# Side-chain changes in a minibinder against a Cuscuta europaea protein

The target is the Retrotransposon Copia-like N-terminal domain-containing protein from Cuscuta europaea.

Target sequence: MLNPSQFPEKLDGSNYLVWRDQVMDLLFGAHLDQYIDKNTNPPPKNEADNLLRWNRQDRLLRHTLVSSLSSACKPLVGSSKTSASVWKTLEPLYGTRSASKIRSLKDQFRHMKQGSQPVSEYLHHLHTLADELAMAGRPVDDGDFAIQALEGLRPEFEAMENSIRPDEVTFEDAQERSLESHRRCNCERSCC

Starting minibinder sequence: MSKKERKRARVRYLYRKYQNLKRKTHIVYNGVPGFSPKFKRRLKKVQLKILRKAKRAYERAKS

The predicted pose of the binder on its target:
């Protein structure tokens, strides 16, 4: 029998993959995974005592599963009479929503820009988005991280290089301007 | 635009793209305080691959 305190955070649509994995581990450890397995049938009707015990245990498990759902999620499985039916109903509802959430996080990652923040803050925020994707089971490839980190840098770095043409000025001259701009870039004037 | 002028324009574009990318990889690498040394090494390795690809494109266009 499962203790309700062993269950993870309530399912709220944004954490389906984590909730599913944790619940699966609990059910397997308690030898209750058979109640949600699509290939497992209840005992036959001619084994009345075994069927009764199955139905009683399934009702308890169903109650525990439903209790692990948020208030918004509970009505979605209200017509599901068995633990297997609850489980089967949640996959298409939240599997798709989890995919949408992952897609949203990926879009945020790709559109992340340094803006007005320091480079270190920008890189930290980008790394946080990558961590959120990893927790959702979709870790960001190091290549994608590197590309986005480079592409999201503040335009002023690009504008400064573009304003110093290699064929018109020496590298030493560009370094002199960069040193002065560094002192002035802590103020707003050199950014225009 | 003549064929020769198009080649020169492409070479200038690739040169600027490579130099800008070189500077950006330096900024990102030095801007990763608090990341693990293992992650910084992996990030640097990927950044160098990207930079090397841009350098080769410039060298091919320059002839």

All structures and binding outcomes described here are computed predictions, and none has been measured.

## Round 1: N20D+R42I

N20D+R42I leaves the binder's predicted hold on the target looser than that of the starting design, which remains the template for further changes. In binder helix 1, Asn20 makes a backbone hydrogen bond with target Glu161, and in helix 2, Arg42 forms a salt bridge with target Asp142. The variant cannot be placed reliably. Asp20 may repel the glutamate and Ile42 cannot pair with the aspartate, so either change could be responsible.

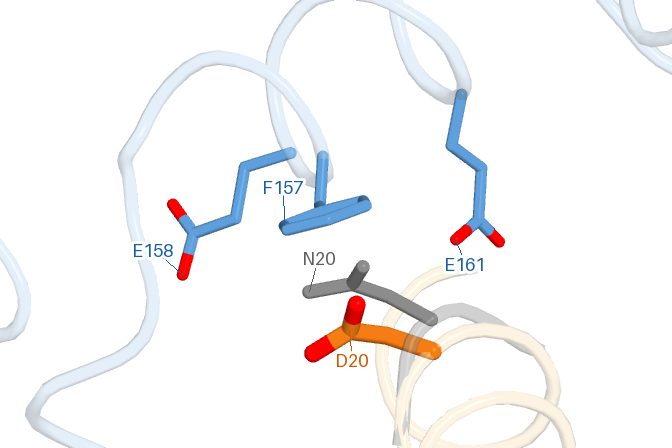
N20D near target Phe157, Glu158 and Glu161, overlaid on the template pose, with the old side chain gray, the new one orange and target residues blue. In every panel, a dashed line is a polar contact in that particular model; only those that persist from model to model count as bonds in the text.

## Round 2: V28L

Variant V28L has lower predicted affinity than the template. Val28, in binder helix 1, sits against target Ala149, Leu150 and Leu153, while the variant has no dependable binding geometry. Leucine is also hydrophobic but longer, which suggests that this patch has little spare room.

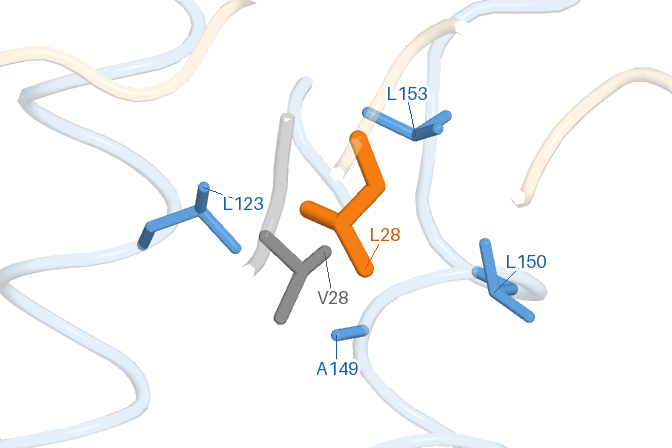
V28L with target Leu123, Ala149, Leu150 and Leu153.

## Round 3: L43K

The effect of L43K on predicted binding is detrimental. Leu43, in binder helix 2, rests on target Phe145 and Ala146. The variant's contacts are uncertain, but holding a charged amine against this nonpolar surface would probably strip it of water with little compensation.

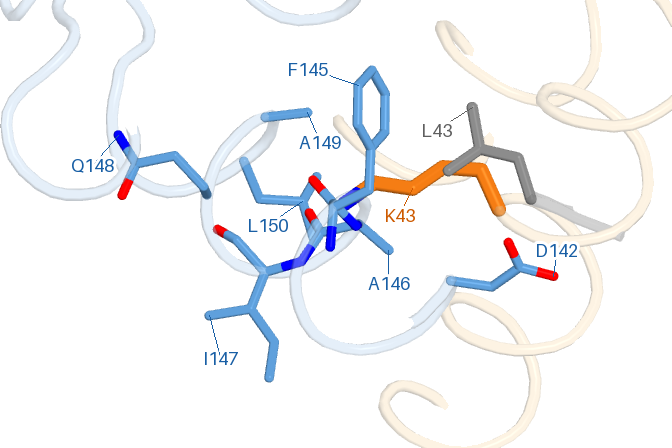
L43K overlaid on the template pose, with target residues including Asp142, Phe145 and Ala146.

## Round 4: L21I+V46L

L21I+V46L loosens the modelled hold relative to the template. Leu21, in binder helix 1, only grazes target Leu150, whereas Val46 in helix 2 lies against target Asp142, Gly143 and Ala146. No reliable arrangement emerges for the variant. A longer side chain at 46 may crowd the target helix, although a cost from Ile21 cannot be excluded.

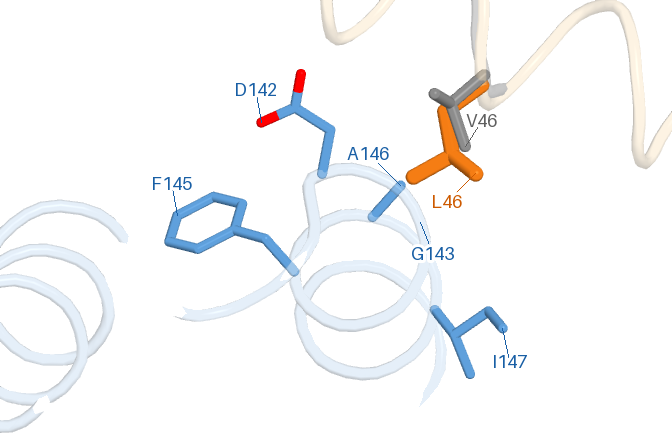
V46L overlaid on the template pose, near target Asp142, Gly143 and Ala146.

## Round 5: K24E

With K24E on the binder, computed affinity decreases relative to the template. Lys24, in helix 1, leans on target Leu153, presumably through its hydrocarbon stem. The variant's placement is unresolved. Glutamate has a shorter stem and the opposite charge, which may be unwelcome near target Glu158.

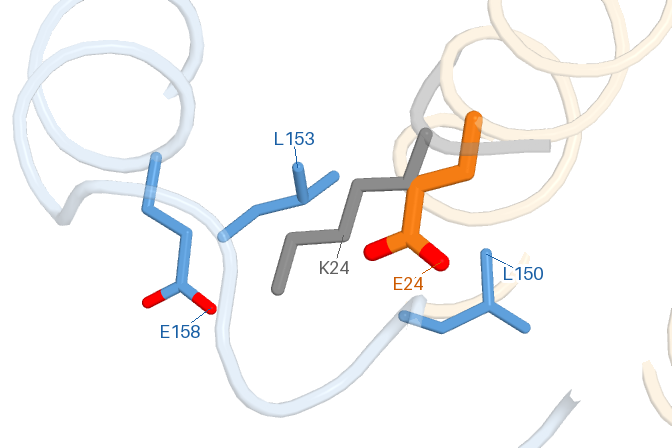
K24E overlaid on the template pose, with target Leu150, Leu153 and Glu158.

## Round 6: Q19Y+V32L

The predicted effect of Q19Y+V32L on binding is favorable, and the variant becomes the template. In binder helix 1, Gln19 only brushes target Glu161, while Tyr19 lies against target Ile164. In the binder loop, Leu32 turns the marginal contact of Val32 with target Leu123 into a firm one, and the binder shifts position. Both larger side chains plausibly cover more hydrophobic surface, but their contributions cannot be separated.

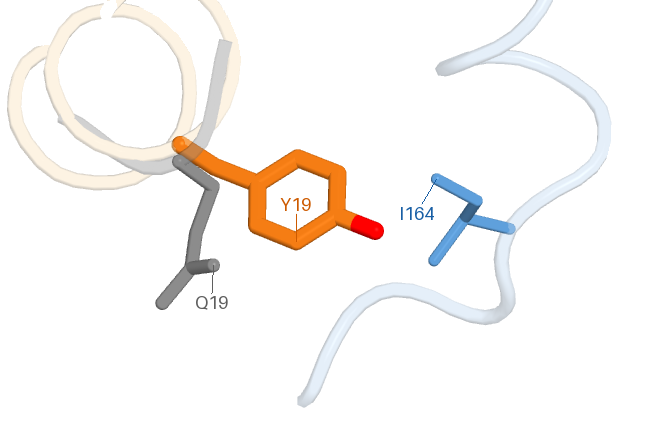
Q19Y beside target Ile164, with the previous binder overlaid on the new pose.

## Round 7: K24M

K24M leaves the predicted hold far looser than that of the new template. Binder Lys24 now forms a salt bridge with target Glu158 as well as touching Leu153, and the variant cannot be positioned with confidence. Methionine keeps a long nonpolar chain but has no charge. Together with K24E, this suggests that the positive charge matters here.

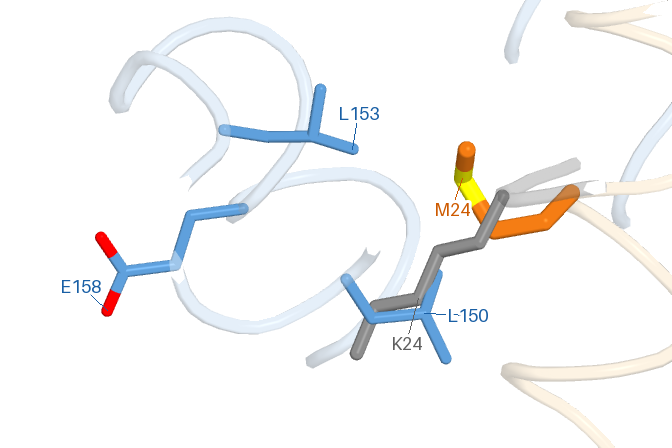
K24M with target Leu150, Leu153 and Glu158.

## Round 8: L32V+K53R

Variant L32V+K53R shows a large decrease in predicted affinity from the template, and its interface is undefined. Binder Leu32 contacts target Leu123, while Lys53 in helix 2 has no persistent partner. Shortening the loop residue back to valine is the likelier cause, though the accompanying arginine prevents a firm assignment.

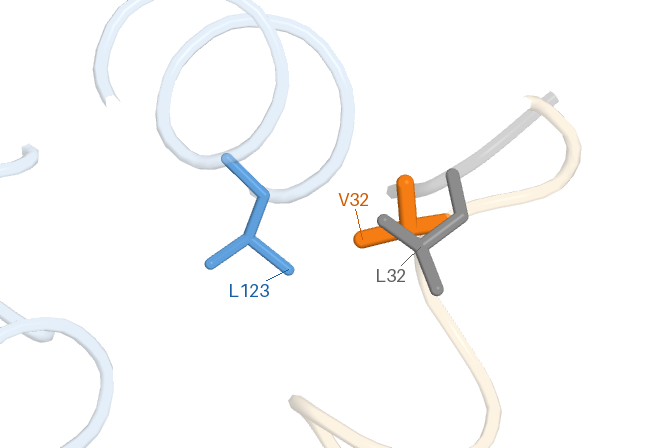
L32V beside target Leu123.

## Round 9: N20R+T25V+H26Y

The effect of N20R+T25V+H26Y on modelled binding is strongly detrimental, and no trustworthy complex results. All three positions lie in binder helix 1. In the template, Thr25 skims target Leu150, and neither Asn20 nor His26 makes a steady target contact. These sparse contacts do not explain so large a loss.

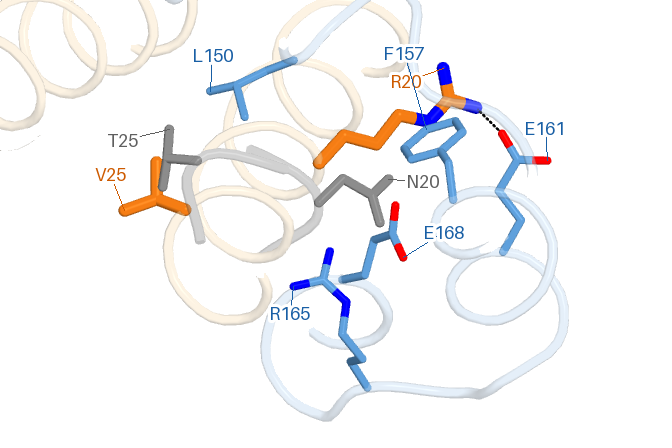
N20R and T25V with target Leu150, Phe157, Glu161, Arg165 and Glu168.

## Round 10: N20K+I27E

N20K+I27E is expected to leave the hold much looser than the template's. Binder Asn20 has no stable partner, but Ile27 in helix 1 nestles against target Val119 and Leu153. The variant has no reliable placement. A carboxylate between these hydrophobic residues is a plausible cause, although Lys20 may contribute.

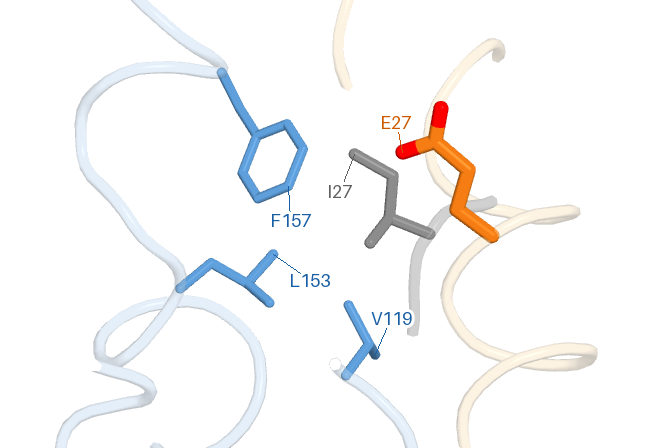
I27E overlaid on the template pose, with target Val119, Leu153 and Phe157.

## Round 11: R8E+L43F

With R8E+L43F, predicted affinity falls below the template's. Position 8, in binder helix 1, makes no lasting target contact before or after. Binder Leu43 touches target Phe145 and Ala146, whereas Phe43 keeps only Ala146. The binder moves, and its Arg23 gains a contact with target Glu156. The rigid ring may fit less well than leucine, and the charge reversal at 8 could also weaken attraction to the target's acidic residues.

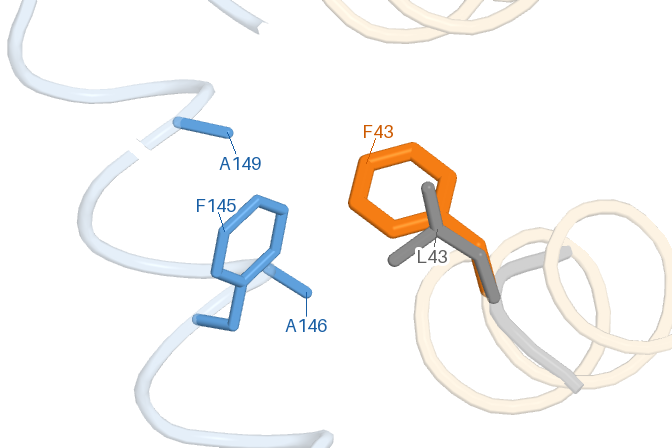
L43F with target Phe145, Ala146 and Ala149, the previous binder overlaid on the new pose.

## Round 12: R23K+L32K+L43I

The computed effect of R23K+L32K+L43I on binding is severely detrimental. In the template, Arg23 of binder helix 1 meets target Met160, Leu32 meets target Leu123, and Leu43 meets target Phe145 and Ala146. The new contacts cannot be established. Lys32 brings charge to a hydrophobic contact, Ile43 branches closer to the backbone and Lys23 lacks arginine's flat end group, so any of them might contribute.

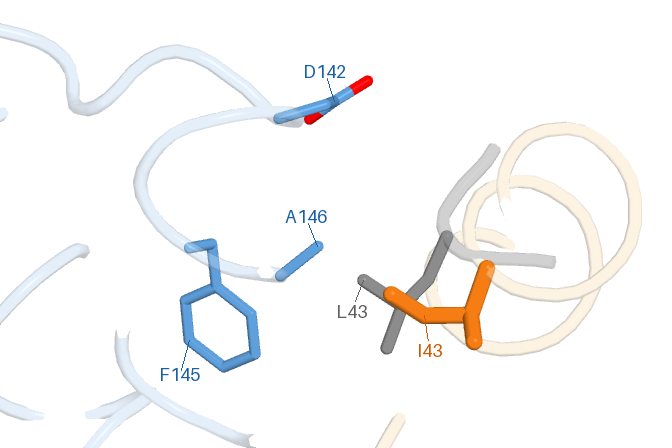
L43I overlaid on the template pose, with target Asp142, Phe145 and Ala146.

## Round 13: R23Q+I27M+F35L

R23Q+I27M+F35L greatly loosens the predicted hold compared with the template, leaving the binder's position uncertain. Phe35, in the binder loop, lies against target Leu123 and His127, and leucine offers less surface than its ring. The contacts of binder Arg23 with target Met160, and of Ile27 with target Val119 and Leu153, are also at stake. The loss may reflect poorer fit at several sites.

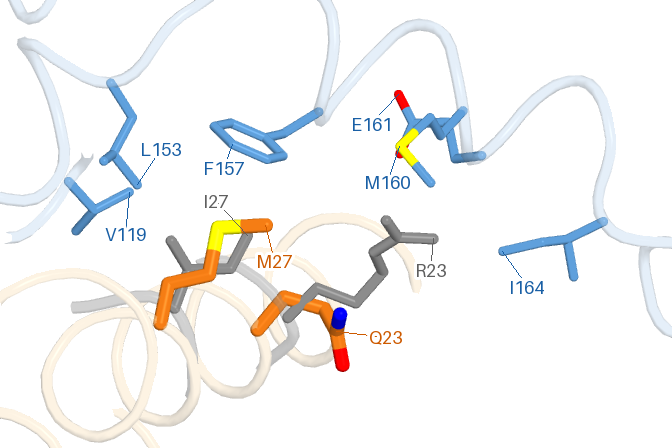
I27M and R23Q overlaid on the template pose, with target residues including Val119, Leu153 and Met160.

## Round 14: N20E+K24P+R42M

Variant N20E+K24P+R42M has far lower modelled affinity than the template and no credible bound arrangement. It removes the charges that pair binder Lys24 with target Glu158 and binder Arg42 with target Asp142. Proline may also distort helix 1, and Glu20 replaces an unengaged asparagine with negative charge near an acidic target surface. The individual costs are unknown.

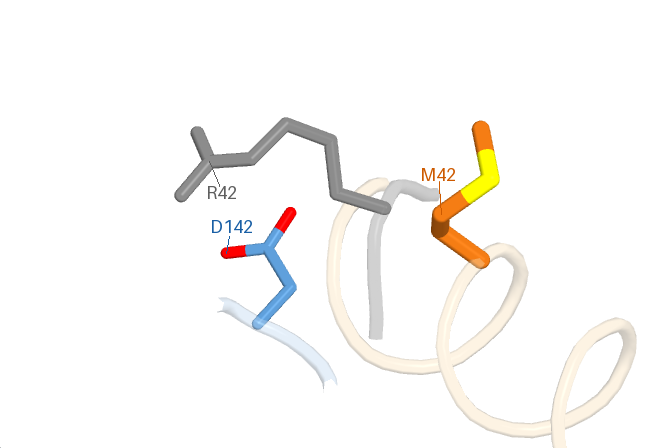
R42M overlaid on the template pose, beside target Asp142.

## Round 15: V46A

The effect of V46A on predicted binding is strongly favorable, and the change joins Q19Y+V32L in the template. Binder Val46 contacts target Asp142 and Ala146, while the alanine retains only Asp142. As the binder resettles, its Tyr15 reaches target Val169, Lys24 reaches target Leu150 and Ile50 reaches target Ala146, although Leu32 loses target Leu123.

A smaller side chain probably lets helix 2 seat better against the target helix, which would also fit the loss with Leu46 in round 4. Alanine's greater preference for helices may help as well.

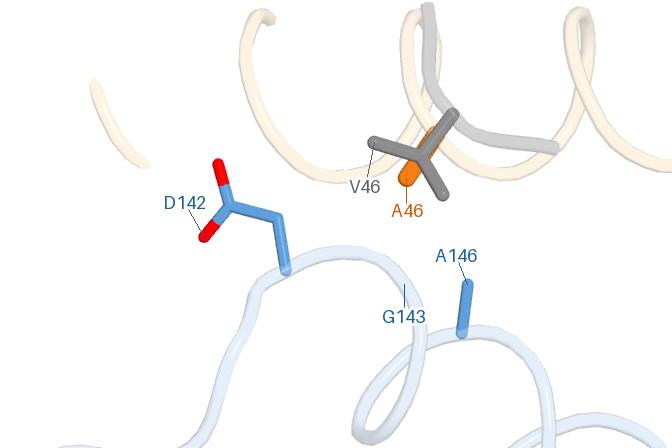
V46A with target Asp142, Gly143 and Ala146.

## Round 16: A9L+P33K+Q47L

A9L+P33K+Q47L tightens the predicted hold, and all three changes enter the template. In binder helix 2, Gln47 only grazes target Ala146 and Leu150, whereas Leu47 sits firmly on both. Binder positions 9, in helix 1, and 33, in the loop, make no steady target contact in either form.

The binder shifts again. Its Leu21 and Val28 engage target Leu150, and Leu32 regains target Leu123. Binder Tyr15 loses target Val169, Lys24 loses target Leu150, and Asn20 loses a hydrogen bond that it makes with target Glu161 in the preceding template. Leucine's match to a nonpolar patch is the most direct explanation for the gain, but it is not tested alone.

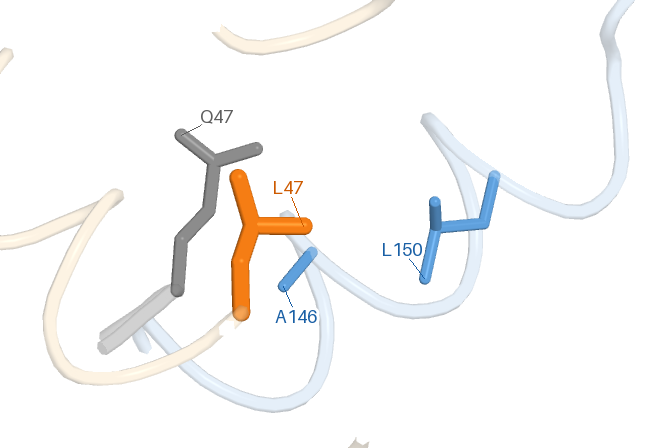
Q47L with target Ala146 and Leu150.

## Round 17: Y15W

Variant Y15W roughly matches the template in predicted affinity and is not carried forward. Tyr15, in binder helix 1, has no steady partner, while Trp15 touches target Gln175 as the binder shifts. Contact with this polar residue outside the main hydrophobic patch appears to bring little net benefit.

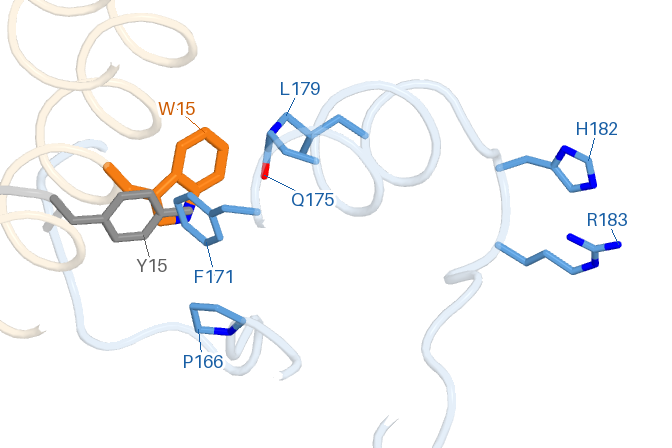
Y15W with target Pro166, Phe171, Gln175, Leu179, His182 and Arg183.

## The resulting design and the target's preferences

The best design carries A9L+Q19Y+V32L+P33K+V46A+Q47L. It is predicted to bind far better than the starting design, and its interface is modelled with confidence.

Final sequence: MSKKERKRLRVRYLYRKYYNLKRKTHIVYNGLKGFSPKFKRRLKKALLKILRKAKRAYERAKS

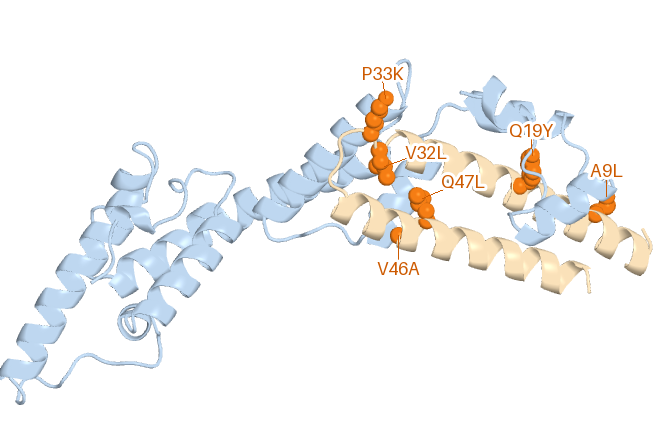
The whole final complex, with the target pale blue, the binder pale orange and side chains that differ from the start as orange spheres.

The predictions favor a binder that covers the target's hydrophobic surface with closely fitted side chains. On binder helix 1, Ile27 and Val28 together cover target Val119, Leu123, Ala149, Leu150 and Leu153, while Tyr19 meets target Ile164 and Leu21 meets target Leu150. Binder Leu32, Phe35 and Phe39 supply bulky nonpolar groups across target Leu123, His124, His127 and Phe145. On helix 2, the aliphatic Leu43, Leu47 and Ile50 cover target Phe145, Ala146, Ile147 and Leu150. The clearest single gain comes from a small residue, alanine, at binder position 46.

The predictions also favor keeping binder Lys24, although its salt bridge with target Glu158 is not among the final contacts. Binder Arg42 retains its salt bridge with target Asp142, but the evidence for its importance comes only from combined changes.

Among binder changes, the predictions disfavor lysine at 43, a longer side chain at 28 and loss of positive charge at 24. Less directly, they argue against charge at 27 or 32, added bulk at 46, reshaping Leu43 and proline within helix 1. Overall, they favor nonpolar side chains sized to each site, with positive charges kept near the target's acidic residues.